Single and paired swaps in a minibinder against a MarR family regulator

The target was a MarR family transcriptional regulator from a Tissierellia bacterium.

Target sequence: MKTSYGKVSDQNLRLWIEFSRLNLVITREIFRDFPQFDLSPSQFAVIEALYHKGDLSVGEVTRVILMTSGNLTVVVKNLEKCGLIEIRKGADRRKKILSITPRGREMVEQVFPLHLKRLDHLLNTYTDEEKSSLITLLRQGRKQMEQLPKENNQ

Starting binder sequence: QRSAAQLLELDADVRQKAQLFFFLIRNVRRIDETGEGNPLNLDRSELVEWAQETFDYVRDQVELQKGSPKSQARLERMRQALAPALQ

Here is the predicted structure of the unmutated complex.
């Protein structure tokens, strides 16, 4: 019935599965308020970055936001069309500089508290000690995994 | 009124979750037909539970954001495939 790949690999697979399932549960809930504002998670990530960090180029936005894996150009054009950001050419006329508008600022100020409330509701199922331990392990893991050699057997 | 970019983002997310969902369902069916294990080393109940979670996520996103006809059709196919697995 069950397949085994050895004790170490079975544990690694279970860990990956639990991360995947937890992420699904969390993302289902933390973005639940966004549709009523006609806002996608990627759009929110962009305007939130501009709100907190000020004007950014497209390249800088890509480096700052953690969630985008899609076509950022399309997201940015949509945000401009909706009046939430402005796009201008920087000193290098090939670079685009993004700025949040007053309407975009208002949107972040409406949505972010709701987003935090849902995040608190979900993550406060862990104790403070558990959250501290998870933060440490996850940060350490990311740093170590980024240092791994590339696999060349493809 | 929603933009084309919002619909494309939703459709891509739905497509990705549907791929996961049908992978899980295929493995439930393999267990039912053969009794053999699956690549994820999960028992039948775990596979069904994850498939249900994935379906619930997609249903909520499509209904809350009024997904495209493609996403609505994917949701319906997922619903039809999930029902027998819940038996």
């Amino acid at each position: 019935m069950k397949t085994s790949y050895g004790k170490v690999s079975d544990q690694n697979l279970r860990l990956w599965i639990e991360f995947s399932r937890l992420n699904l549960v969390i993302t289902r809930e933390i973005f639940r308020d966004f549709p009523q504002f006609d806002l996608s998670p990627s759009q929110f990530a962009v305007i939130e970055a501009l709100y907190h960090k000020g004007d950014l180029s497209v390249g800088e936005v890509t480096r700052v936001i953690l969630m985008t894996s899609g076509n950022l150009t399309v997201v940015v054009k949509n945000l401009e069309k909706c009046g939430l950001i402005e796009i201008r050419k920087g000193a290098d006329r090939r670079k685009k500089i993004l700025s949040i508008t007053p309407r975009g600022r208002e949107m972040v100020e409406q949505v972010f508290p709701l987003h935090l409330k849902r995040l608190d509701h979900l993550l406060n199922t862990y104790t403070d000690e558990e959250k501290s331990s998870l933060i440490t392990l996850l940060r350490q893991g990311r740093k170590q995994m980024e240092q791994l050699p590339k696999e060349n057997n493809q | 009124q929603r933009s084309a970019a919002q619909l494309l983002e939703l459709d891509a997310d739905v497509r990705q979750k549907a791929q996961l969902f049908f992978f899980l369902i295929r493995n439930v069916r393999r267990i039912d037909e053969t009794g053999e294990g699956n690549p994820l080393n999960l028992d039948r109940s775990e596979l069904v539970e994850w498939a249900q979670e994935t379906f619930d996520y997609v249903r909520d996103q499509v209904e809350l954001q009024k997904g495209s006809p493609k996403s609505q059709a994917r949701l319906e196919r997922m619903r039809q495939a999930l029902a027998p697995a819940l038996q």

All structures and effects described here were computed from models of the complex, and none was measured.

The first step made two swaps in the binder, K17→E/G35→S, and predicted affinity was far lower. K17, in the first helix, had rested against target L24, while G35, in a loop, had only grazed target M1. The variant could not be placed reliably on the target. A shorter, acidic side chain may suit a leucine less well than the long hydrocarbon stem of lysine, but the swaps could not be judged separately. The starting design remained the parent, the best design so far and the base for the next step.

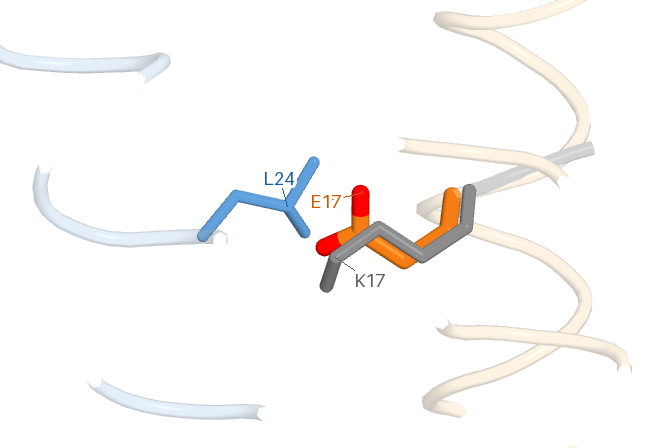
K17→E beside target L24, with the old side chain in gray, the new one in orange and the target in blue. Only one of the repeated predictions is pictured each time, with dashes for its possible hydrogen bonds; only those that persist from model to model count as bonds in the text.

D43→Y, in the binder's loop, also gave a much lower predicted affinity and was discarded. The aspartate had made only glancing contact with target K2, and with tyrosine the model found no dependable arrangement of the complex. So faint a contact does not explain the loss, although the small acidic residue may have helped to shape the loop.

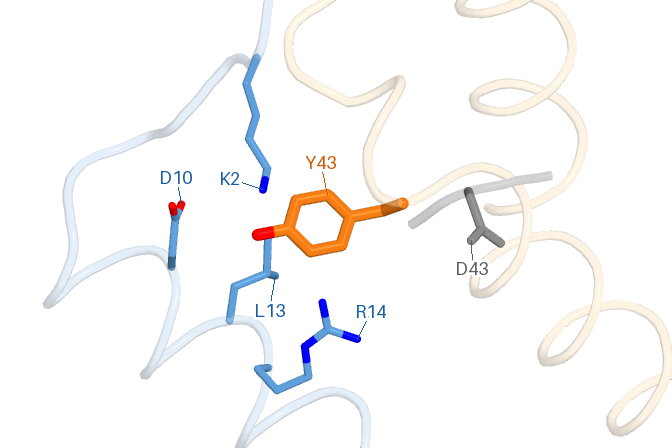
D43→Y with target K2, D10, L13 and R14.

With E36→Y/E53→K, predicted affinity fell far below that of the parent, which was retained. Binder E36 had only brushed target M1, but E53, in the second helix, had formed a salt bridge with target R21. The variant's position on the target was uncertain. A lysine facing that arginine would replace attraction with repulsion, a plausible cause of the loss, though the tyrosine may have contributed.

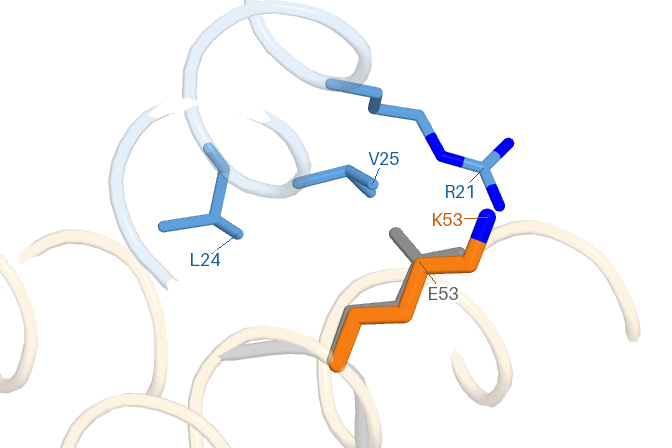
E53→K near target R21, L24 and V25, with the variant superimposed on the earlier design's pose.

L10→F, in the binder's first helix, left predicted affinity about the same and was not kept. Neither leucine nor phenylalanine made lasting contact with the target, so the larger ring apparently had nothing to offer the interface. A backbone hydrogen bond between binder G37 and target M1 disappeared without evident cost.

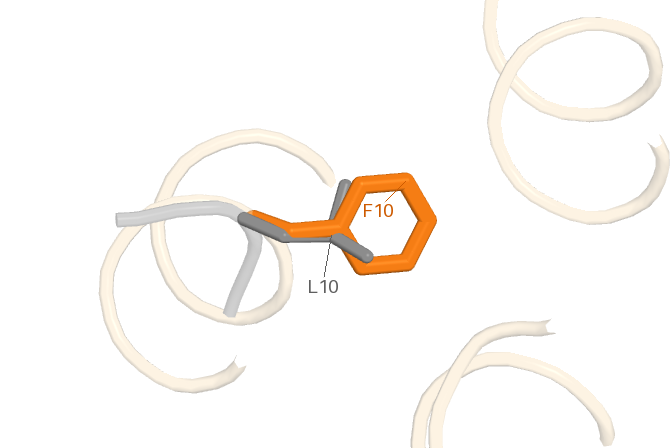
L10→F, with no target residue close enough to be drawn.

Predicted affinity was likewise essentially unchanged by N41→H, and the parent stood. In the binder's loop, asparagine had formed a hydrogen bond to the backbone of target T3. Histidine preserved that bond and also lay against target T3, S4 and Y5, while the bond from binder G37 to target M1 was again lost. Broader contact with this terminal stretch of the target brought no net gain.

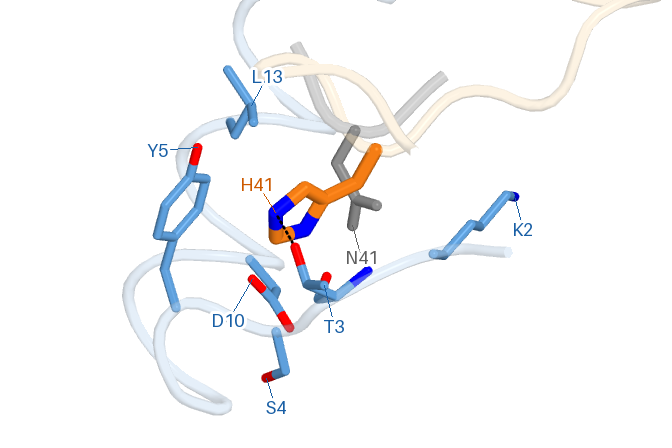
N41→H with target K2, T3, S4, Y5, D10 and L13.

The next step, G37→P/Q61→M, gave a higher predicted affinity, and the variant became the parent. In the binder's loop, proline gave up the glycine's backbone hydrogen bond to target M1 and touched target M1, K2 and T3 only lightly. In the second helix, methionine settled against target R28, which glutamine had scarcely reached, and binder D60 also came to lie against that arginine. Proline may have stiffened the loop, and methionine may have matched the hydrocarbon part of the arginine, but the gain could be credited only to the pair.

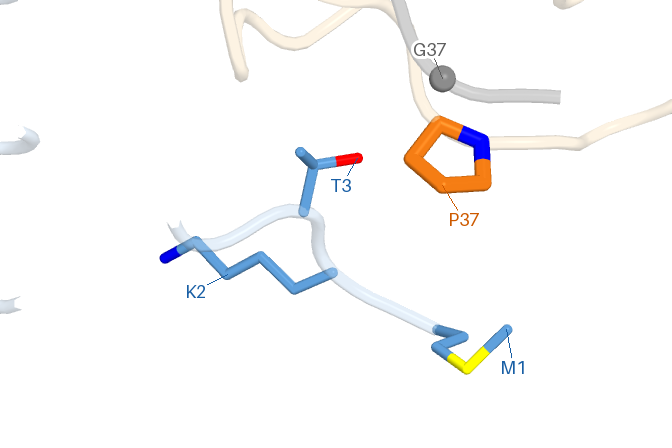
G37→P beside target M1, K2 and T3.

E76→A made no appreciable difference to predicted affinity and was not carried forward. The position lay in the binder's third helix, and neither side chain engaged the target consistently. Binder L64 lost its contact with target R32, apparently without penalty.

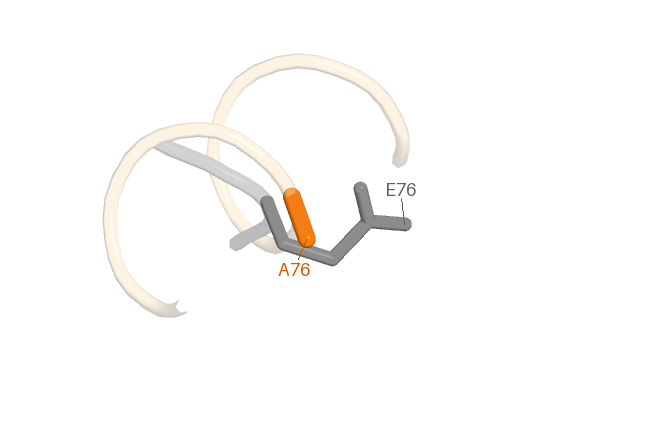
E76→A, with no target residue near enough to be shown.

After W50→F, predicted affinity stayed level with that of the parent, so tryptophan was retained. In the binder's second helix, it had covered target I17 and R21, whereas the smaller ring met target R21 and L24. Farther along, binder Y57 lost contact with target R28, and binder L64 moved from target R32 to F34 and P41. Either nonpolar aromatic ring seemed able to serve here, with some rearrangement along the helix.

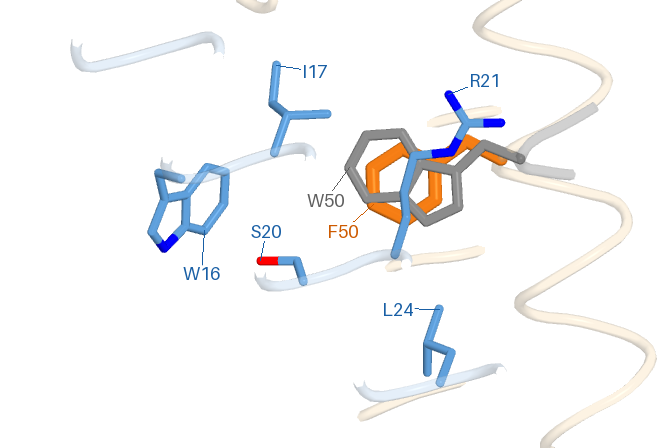
W50→F with target W16, I17, S20, R21 and L24.

E53→D/Y57→M lowered predicted affinity and was set aside. Binder E53 had paired with target R21, but the shorter aspartate formed no such salt bridge and only skimmed target L24 and V25. Binder Y57 had spanned target L24, T27 and R28, and methionine kept L24 and R28 but not T27. Contacts from binder K17, D60 and L64 to target L24, R28 and R32, respectively, were also lost or reduced. Both the reach of the acid and the breadth of the ring may have mattered, although neither was tested alone.

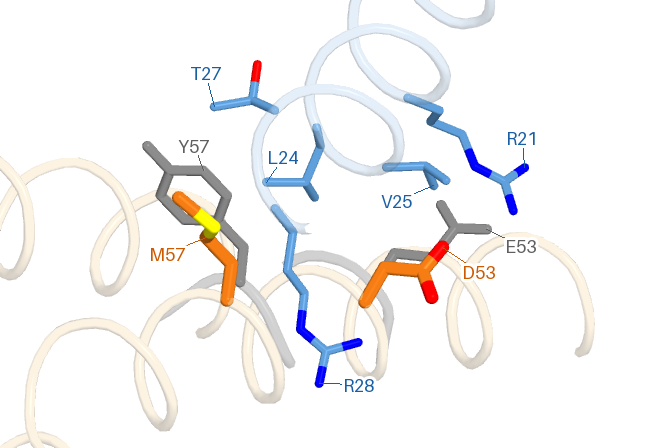
E53→D/Y57→M with target R21, L24, V25, T27 and R28.

A much lower predicted affinity followed K17→N/L40→A, leaving the parent in place. Asparagine hardly reached target L24, against which the binder's lysine had rested. In the binder's loop, L40 had been in light contact with target L13 and I17, and alanine retained only a faint contact with I17. Binder W50 gained target W16 as a neighbour, while binder L64 parted from target R32. Shortening both side chains probably left nonpolar target surface less well covered, though the share of each swap was unknown.

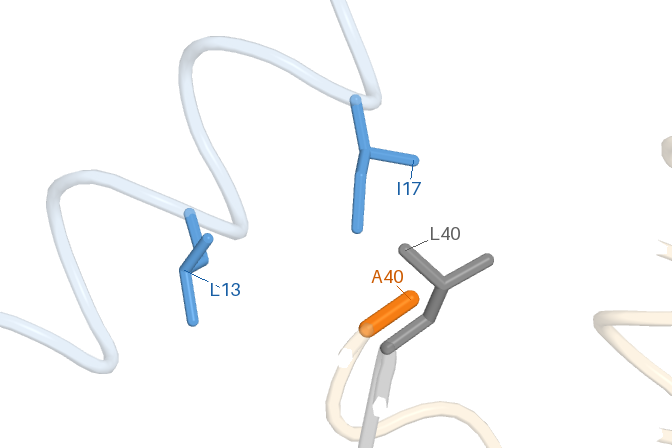
L40→A beside target L13 and I17.

L8→A raised predicted affinity greatly, and this variant became the new parent. Neither residue at this position in the binder's first helix had a persistent contact with the target. Elsewhere, binder M61 gained contact with target F31, binder N41 no longer lay against target K2, and binder D60 lost its close packing on target R28 while keeping the salt bridge. The small, helix-favoring alanine may have altered how the binder's helices sat together, but the contacts do not clearly account for so large a gain.

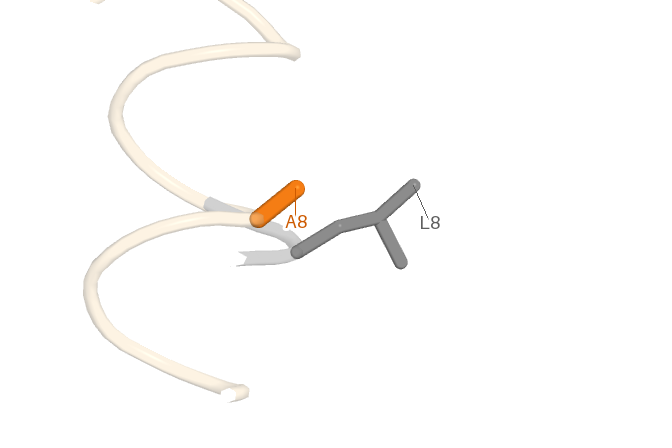
L8→A, with no target residue within drawing range.

For K17→F/M61→Q, predicted affinity was far lower, and the parent was kept. Phenylalanine still lay against target L24, as the binder's lysine had. Glutamine, the original residue at binder position 61, held neither of methionine's contacts with target R28 and F31. Binder E9 also lost its hydrogen bond to the backbone of target S42, and binder L64 left target R32. The result was consistent with a need for a nonpolar side chain beside target F31, but the bulky ring at binder position 17 could also have been responsible.

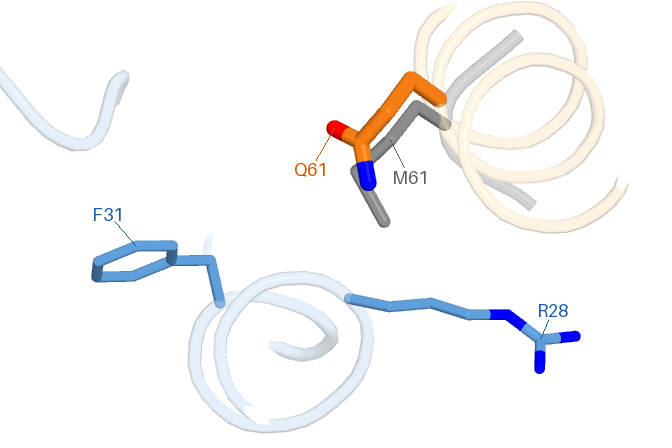
M61→Q with target R28 and F31.

On its own, D60→N sharply lowered predicted affinity and was rejected. In the binder's second helix, the aspartate had formed salt bridges with target R28 and R32. Asparagine, similar in size but neutral, made only marginal contact with target R28, E29 and R32. Binder M61 also slipped off target R28, and the bond from binder E9 to the backbone of target S42 was lost. Because the swap changed shape so little, the missing negative charge was the likeliest cause.

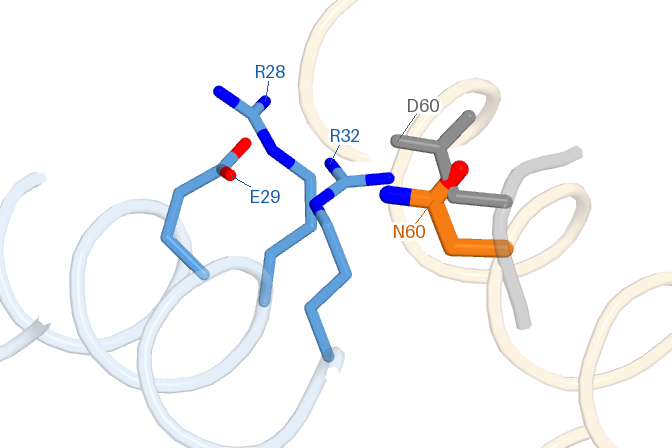
D60→N with target R28, E29 and R32.

W50→E/T54→W produced a steep drop in predicted affinity, and neither swap was adopted. Binder W50 had lain across target I17 and R21, and binder T54, a turn farther along the helix, had just touched target L24. No trustworthy model of the bound variant emerged. Glutamate might have paired with the arginine but would cover the isoleucine poorly, and the new tryptophan may have been too large for its site. Either explanation remained conjecture.

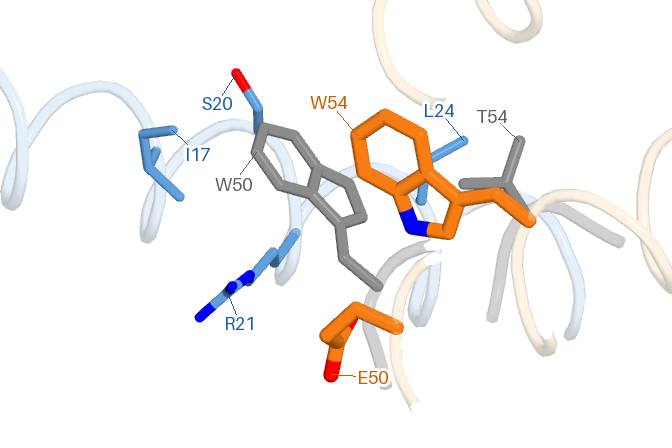
W50→E/T54→W with target I17, S20, R21 and L24.

Predicted affinity was also far lower with W50→Y/L64→T, so the parent was unchanged. Tyrosine kept the tryptophan's contact with target R21 but not with I17, and threonine only grazed target R32 and P35, where leucine had rested on R32. Binder M61 lost target F31, and binder E9 lost its bond to the backbone of target S42. Phenylalanine at binder position 50 had earlier given up the same isoleucine at no cost. The tyrosine's hydroxyl or the threonine, which is polar and less suited to a helix, was therefore a likelier cause than ring size.

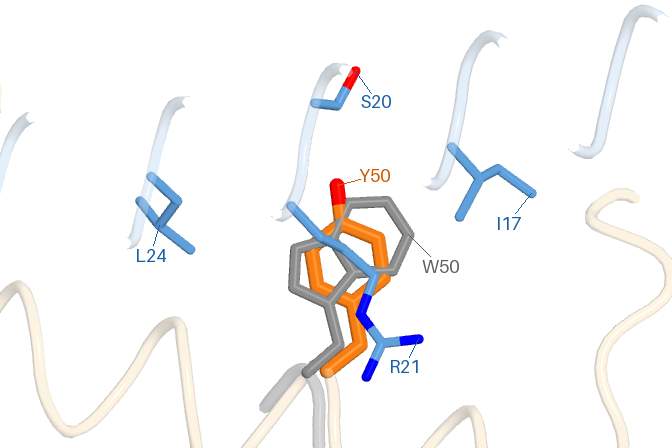
W50→Y with target I17, S20, R21 and L24.

R2→P/D60→N put predicted affinity far below the parent's and was dropped. Near the binder's N terminus, R2 had been in slight contact with target D38, and proline had no regular partner. This time the asparagine formed a hydrogen bond to the backbone of target R28 and lay against target R32, but the salt bridges were gone, as was the contact of binder M61 with target R28. Since D60→N alone had caused a large loss, the proline was not needed to explain this one.

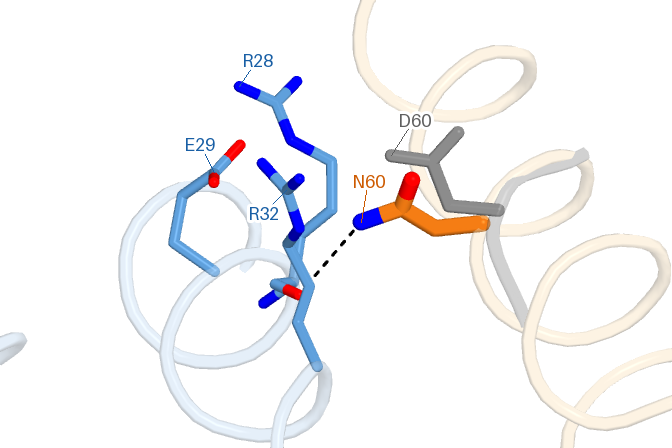
D60→N, made together with R2→P, beside target R28, E29 and R32.

Reversing the charge with D60→R also left predicted affinity much lower, and aspartate was retained. The binder's new arginine formed a salt bridge with target E29, but it gave up those with target R28 and R32 and brought a positive charge close to R32. Binder M61 lost contact with target F31, while binder A5 gained one with target V74. Together with the asparagine variants, this suggested that the site called for an acid facing the target's arginines, and that pairing with the neighbouring glutamate was no substitute.

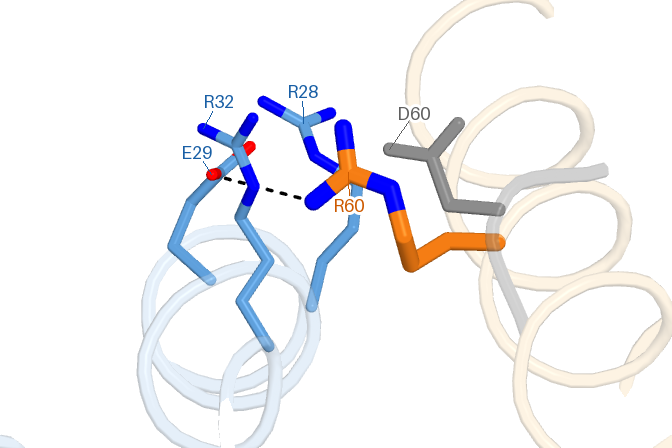
D60→R with target R28, E29 and R32.

The best design overall was the parent established by L8→A, which carried L8→A/G37→P/Q61→M relative to the start. Its predicted affinity was far higher than that of the starting design, and its interface was modelled with confidence.

Final binder sequence: QRSAAQLAELDADVRQKAQLFFFLIRNVRRIDETGEPNPLNLDRSELVEWAQETFDYVRDMVELQKGSPKSQARLERMRQALAPALQ

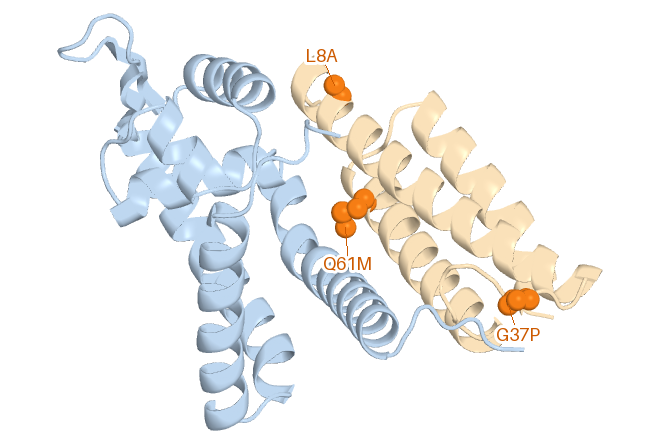
The whole final complex, with the target in pale blue, the binder in pale orange and the side chains that differ from the start as orange spheres.

For this target, the predictions favored a binder helix that set acidic side chains against a row of arginines and nonpolar ones against the surface between them. The clearest preference was for aspartate at binder position 60, facing target R28 and R32. Binder E46 paired with target R14, and binder E49 and E53 with target R21, although of these only E53 was varied, and never alone. Nonpolar contact came from tryptophan at binder position 50, over target I17 and R21, where phenylalanine did about as well. It continued through binder Y57, across target L24, T27, R28 and F31, and binder M61, on target R28 and F31, with binder K17 and L64 resting on target L24 and R32, respectively. Support for these last four came only from paired swaps. Binder Q6 and E9 supplied hydrogen bonds to target D38, S40, S42 and Q43, but were never tested.

The predictions argued against a neutral amide or a positive charge at binder position 60 and, less directly, against shortening or reversing the acid at 53 or placing polar residues at 50, 61 and 64. Extra contact with the target's N terminus from binder position 41 gained nothing. Positions with little or no target contact still mattered, as the models strongly preferred aspartate to tyrosine at binder position 43 and alanine to leucine at binder position 8.